Q: The target is a DUF86 domain-containing protein from Bacillota: MKEHERNARILSSIISYCEQIDTTVRHFGKEYKIFLNNPIYRNAVSLCILQIGEQVGHLSDNFKLLHKEIPWRDIKLMRNIVAHRYGTVDHSITWDVVENDIPALEAFCRNILKKES

The starting nanobody, numbered sequentially along its chain, is: QVQLVESGGGSVQAGGSLRLSCAASGYTSSIKGMGWFRQAPGKEREGVAALRTSTGYAYYADSVKGRFTVSLDNAKNTVYLQMNSLKPEDTALYYCAARKIFFGYSMSAESFNYWGQGTQVTVSA

This is the structural model for those sequences.
């Protein structure tokens, strides 16, 4: 599989997880109080963030150099913030990522796929 | 392009206060985060304080938490750094920085896209 085809499939996977977060938010409710008080909701979102970080780790170095405006390292490391080894995770940070960063990441990934298709 | 212009640097005695300002101009609608970095002689540039422009949510380096406050005036596209209880260790060249995409709460310089030229802060014992 060519590098650009593999990167495109990775971007599509990231988009899918961003869509799953959106679906989860619509299902449970778009309010921090609901998110804070429901561990099933938080776990569903956290799994998607973990998978986004995993997928970012598979993007080629050349691709990441071409798109330096995206903080790829920070996105990959966000999985560590939501993992169980961070037993004191600040859920307000996770919620801020859900509200403000996930839509931006999704839009970026979609724009790249449009330009390269 | 985005241009960042800092002001408010100067000299002050330990325990004193200073307020830095950074005015953003150009395509400012693309800015999702703004903040401050500093570099002391012989040291690496380090993040000090930053915020998300959409919400004003602020985050800080541990060394300045409780003493410094970052804030944003959206109408003026200006970010401020209020520095209280200043110490000689705060002496550095302070840089305004802006980022186009906000994912995570990084204080890493590589996460920021636009930089000012810096303003000197000197704190004497």
């Amino acid at each position: 599989m060519k590098e650009h085809e593999r990167n495109a499939r990775i971007l599509s996977s990231i988009i899918s997880y961003c869509e799953q977060i959106d679906t989860t938010v619509r299902h449970f409710g778009k309010e921090y109080k609901i998110f804070l008080n429901n561990p099933i909701y938080r776990n569903a979102v956290s799994l998607c963030i973990l998978q986004i970080g995993e997928q970012v780790g598979h993007l080629s170095d050349n691709f990441k150099l071409l798109h330096k405006e995206i903080p790829w390292r920070d996105i990959k490391l966000m999985r560590n913030i939501v993992a169980h080894r961070y037993g004191t995770v600040d859920h307000s940070i996770t919620w801020d990522v859900v509200e403000n960063d996930i839509p931006a990441l999704e839009a970026f990934c979609r724009n790249i796929l449009k330009k390269e298709s | 392009q985005v241009q960042l212009v800092e002001s408010g640097g100067g000299s002050v005695q330990a325990g004193g206060s200073l307020r830095l300002s950074c005015a953003a101009s150009g395509y400012t609608s693309s800015i999702k985060g703004m903040g401050w970095f500093r570099q002391a002689p012989g040291k690496e540039r380090e993040g000090v304080a930053a915020l998300r422009t959409s919400t004003g949510y602020a985050y800080y380096a541990d060394s300045v938490k409780g003493r410094f406050t970052v804030s944003l005036d959206n109408a003026k596209n200006t970010v401020y750094l209020q520095m209280n209880s200043l110490k000689p260790e705060d002496t550095a060249l302070y840089y305004c920085a802006a980022r186009k995409i906000f994912f995570g709460y990084s204080m890493s310089a590589e996460s920021f896209n636009y930089w000012g030229q810096g303003t000197q802060v000197t704190v004497s014992a």

A: Every structure and binding outcome here is a computational prediction, not a measurement.

Q: The first step edits the binder with Y57R in CDR2 and S106G in CDR3. What happens?

A: Y57 only grazes target D90, S92 and I93, while S106 hydrogen-bonds to target D74. The pair comes out far ahead in the prediction and becomes the baseline for further edits. R57 hydrogen-bonds to target S92 and forms a salt bridge with target D96, G106 gives up serine's bond, and packing grows elsewhere. A positive charge probably suits this acidic helix, though neither edit is isolated.

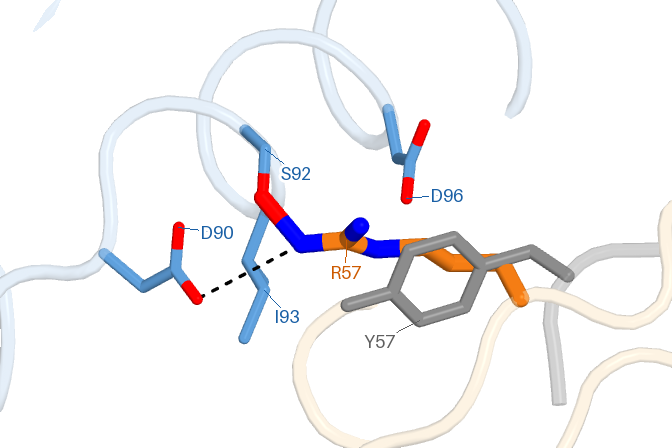
Y57R beside target D90, S92, I93 and D96, with the old side chain gray, the new one orange and target residues blue. Throughout, dashed lines are the polar contacts of just the one model drawn; the discussion ignores those that don't recur across predictions.

Q: What about Y59M with Y105P?

A: Y59 rests on target I93 and hydrogen-bonds to target D96; Y105 covers target M78, I81 and I93. Replacing both is expected to hurt. M59 finds no stable contact, and P105 loses target M78. Methionine's inability to supply tyrosine's hydroxyl bond may contribute.

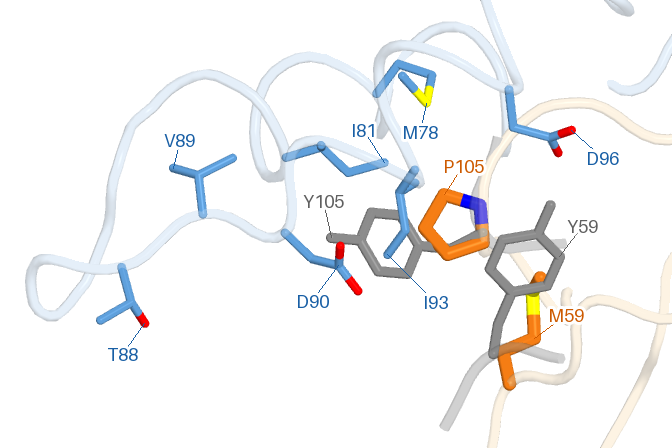
Y105P and Y59M near target M78, I81, I93 and D96.

Q: And Y59R with F102Y?

A: Y59 again holds target I93 and D96, while F102 brushes target D101. This variant is expected to be a weaker binder. R59 only skims target I81 and I93, and Y102 stays peripheral. Losing tyrosine 59 is a plausible cause of both setbacks.

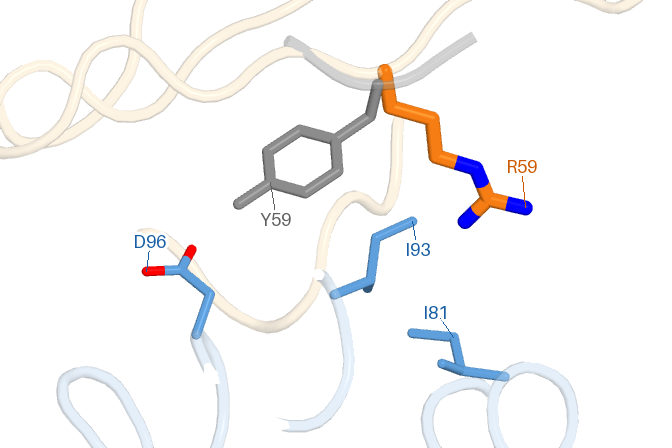
Y59R near target I81, I93 and D96.

Q: How do I101W, F103I and Y105D fare in CDR3?

A: I101 touches target E69 and P71, F103 sits in a hydrophobic patch around target I75, M78 and V97, and Y105 meets target M78, I81 and I93. The trio comes out about level in the prediction, so the baseline stays. W101 reaches target I70, A104 and F108, while I103 and D105 lose contacts. Gains and losses may cancel.

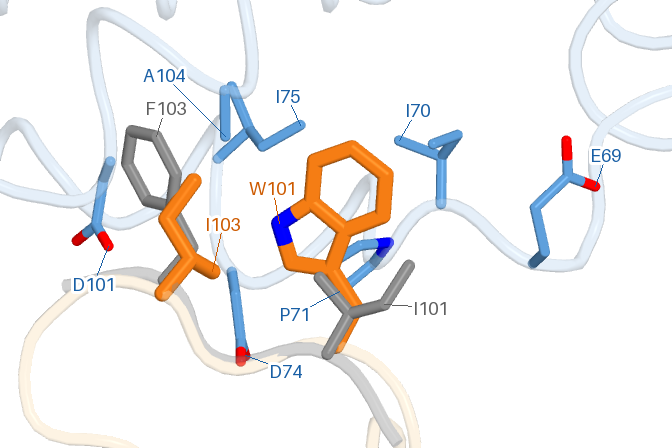
F103I and I101W among target I70, P71, I75 and A104.

Q: What does Y105T do alone?

A: It removes the ring lying against target M78, I81 and I93. The edit is computed to be favorable and joins the baseline. T105 merely grazes target I93, but R52 gains target N100 and F103 trades target V97 for L105. R57 loses its salt bridge and bonds to the backbone of target S92. The smaller residue may let its neighbors settle differently.

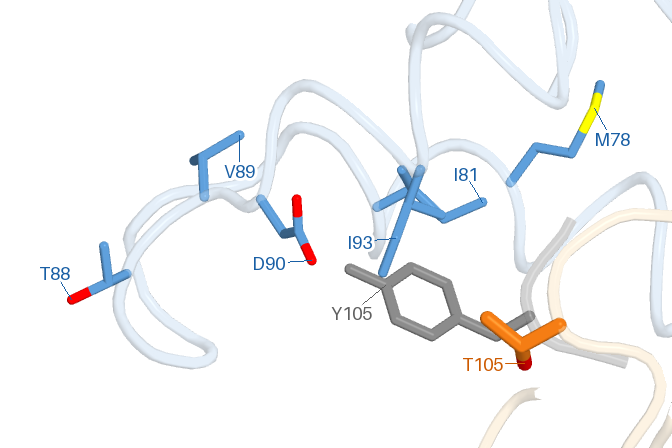
Y105T near target M78, I81 and I93.

Q: Next, R57Q, G106K and S111G?

A: R57 bonds to target S92, while G106 and S111 lightly touch target D74. The combination is computed to be strongly unfavorable. No reliable binding pose emerges, so contacts cannot explain it. Losing arginine or crowding position 106 are possibilities.

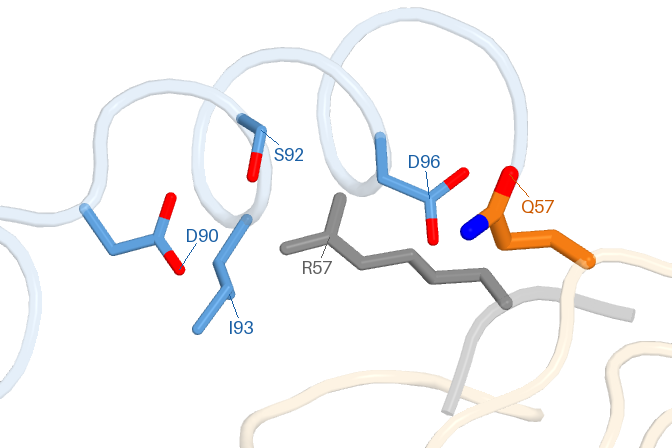
R57Q near target S92, I93 and D96.

Q: What about R57H, R99Y and G104V?

A: Besides R57's bonds to target S92, R99 forms a salt bridge with target D74, and G104's backbone bonds to target D101. This variant comes out far behind in the prediction. Its placement is uncertain, perhaps because several polar anchors are disturbed together.

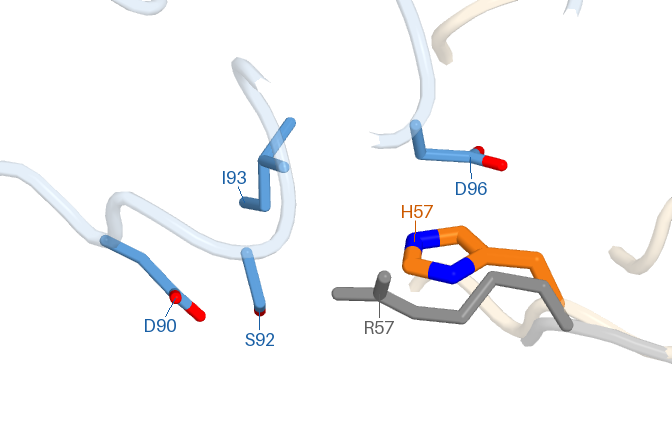
R57H, laid onto the baseline's pose, near target S92 and D96.

Q: And F103L by itself?

A: F103 nestles among target P71, I75, M78, D101, A104 and L105. The swap is expected to hurt. Leucine reaches target F108 but loses target M78, and R57 loses its backbone bond. The broad aromatic ring probably fills this patch better.

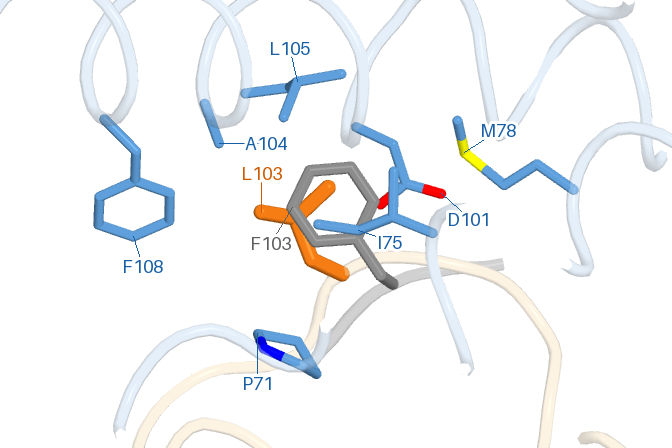
F103L among target I75, M78, L105 and F108.

Q: What follows from T53I with S108T?

A: T53 has no stable target contact; S108 bonds to target D74 through both backbone and side chain. The result is expected to be a stronger binder, and both edits carry forward. I53 remains unengaged, while T108 keeps a bond to target D74 and leans on target R73. The salt bridge to target D96 passes from R52 to R57. Threonine's methyl may add useful packing, though T53I could act indirectly.

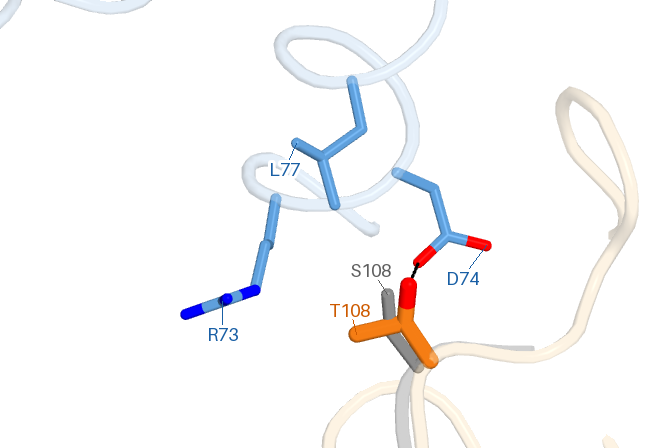
S108T beside target R73, D74 and L77.

Q: How about R99I with K100L?

A: R99 pairs with target D74, and K100 has no lasting target partner. This step comes out behind in the prediction. I99 only brushes the aspartate and L100 engages nothing, which points toward the lost salt bridge.

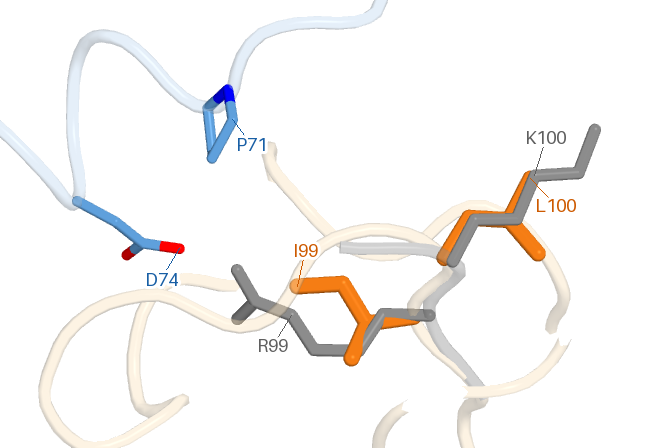
R99I and K100L near target P71 and D74.

Q: And G104A, G106M and S111R?

A: G104's backbone bonds to target D101, G106 skims target D74, and S111 now hydrogen-bonds to that same D74. These edits are expected to hurt greatly. There is no dependable pose to inspect, but larger side chains may crowd the loop or distort a turn that needs glycine.

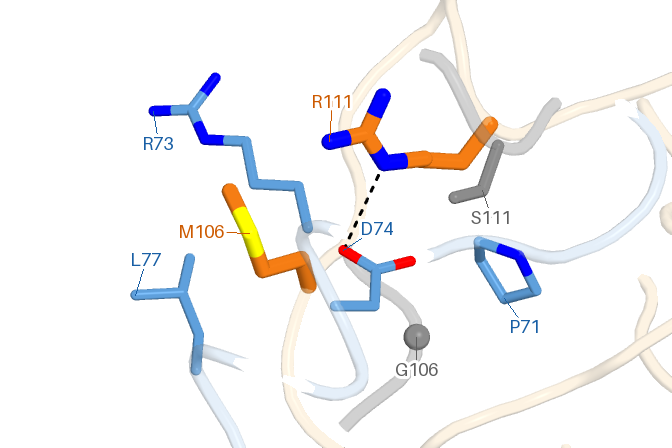
S111R and G106M near target P71, R73, D74 and L77.

Q: What if R99A accompanies I101W and F103I?

A: R99 holds target D74, I101 touches target P71, and F103 fills the patch around target I75, M78 and L105. The variant is expected to be a much weaker binder. W101 spreads across target I70, A104, L105 and F108, but A99 loses the salt bridge and I103 loses target L105. Tryptophan's extra packing apparently cannot compensate.

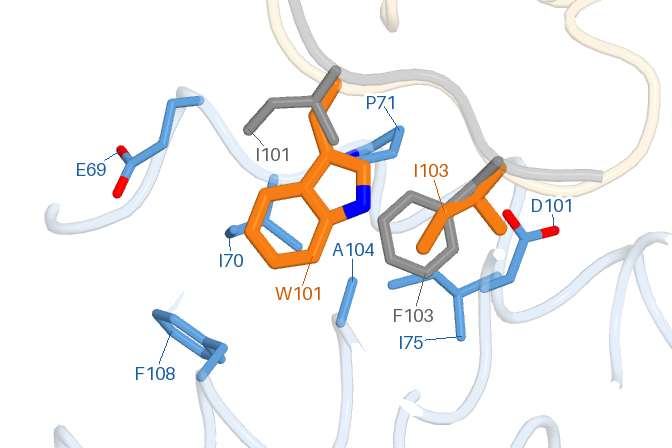
F103I and I101W among target I70, P71, I75 and F108.

Q: What about R52L, F102G and F103M?

A: R52 touches target N100 and forms a salt bridge with target D101, which F102 grazes; F103 occupies its hydrophobic patch. The set is computed to be highly unfavorable. No trustworthy pose results, so blaming the lost charge and rings remains an inference.

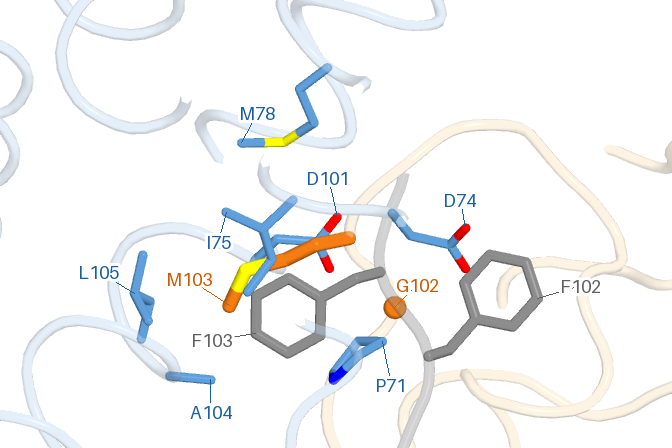
F103M and F102G near target I75, M78, D101 and L105.

Q: And R99I alone?

A: R99 is still paired with target D74. The edit comes out behind in the prediction, leaving the baseline unchanged. Isoleucine hardly reaches the aspartate and cannot balance its charge. With no accompanying edit, this is more direct evidence that the salt bridge matters.

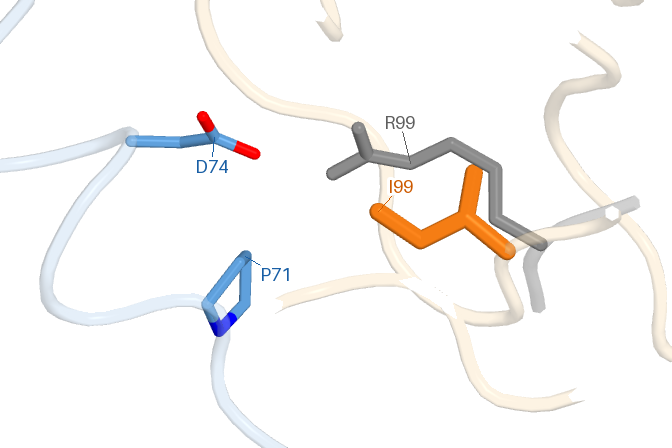
R99I beside target P71 and D74.

Q: How do I31L in CDR1, K100L and I101F fare?

A: I31 and K100 make no stable target contact, and I101 rests on target P71. Together the edits are expected to help, and all are kept. L31 stays unengaged, L100 meets target E69, and F101 adds target I70, A104 and L105. F103 trades target P71 for V97 and I102, while binder N113 bonds to the backbone of target K68. The new ring plausibly extends the hydrophobic interface, though its share is not isolated.

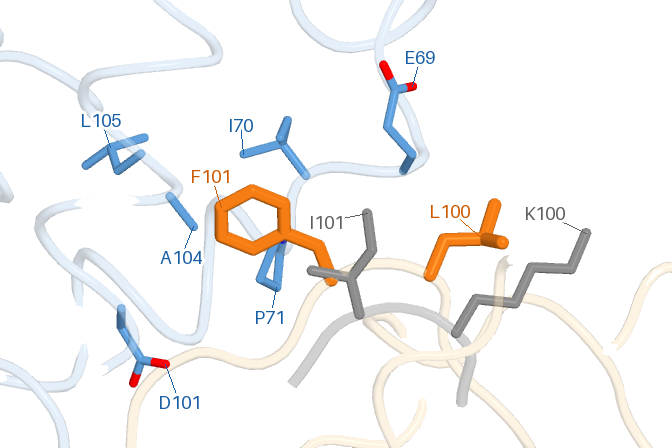
I101F and K100L among target E69, I70, P71, A104 and L105.

Q: Which design is best overall?

A: The one carrying I31L, T53I, Y57R, K100L, I101F, Y105T, S106G and S108T, which comes out far ahead of the start in the prediction: QVQLVESGGGSVQAGGSLRLSCAASGYTSSLKGMGWFRQAPGKEREGVAALRISTGRAYYADSVKGRFTVSLDNAKNTVYLQMNSLKPEDTALYYCAARLFFFGTGMTAESFNYWGQGTQVTVSA

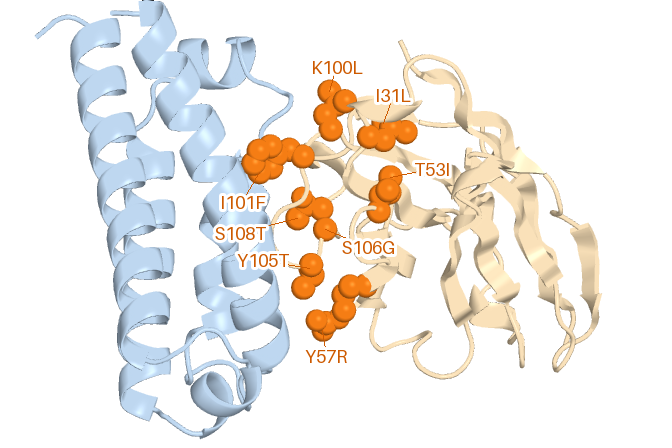
The final complex, with the target pale blue, the binder pale orange and side chains that differ from the start as orange spheres.

Q: What does this target want from a binder?

A: The predictions favor an aromatic center, with F103 against target I75, M78 and L105, probably supported by F101 near target I70 and P71. Around it, they favor arginines facing acids: R99 with target D74, and R52 with target D96 and D101. Hydrogen-bond donors complete the rim, with R57 at target S92, Y59 at target D96, and T108 and S111 at target D74. At binder position 105, threonine is preferred to tyrosine.

They disfavor removing R99's charge or F103's ring. Replacing Y59 or enlarging G104 and G106 also looks risky, though that evidence comes only from combined edits.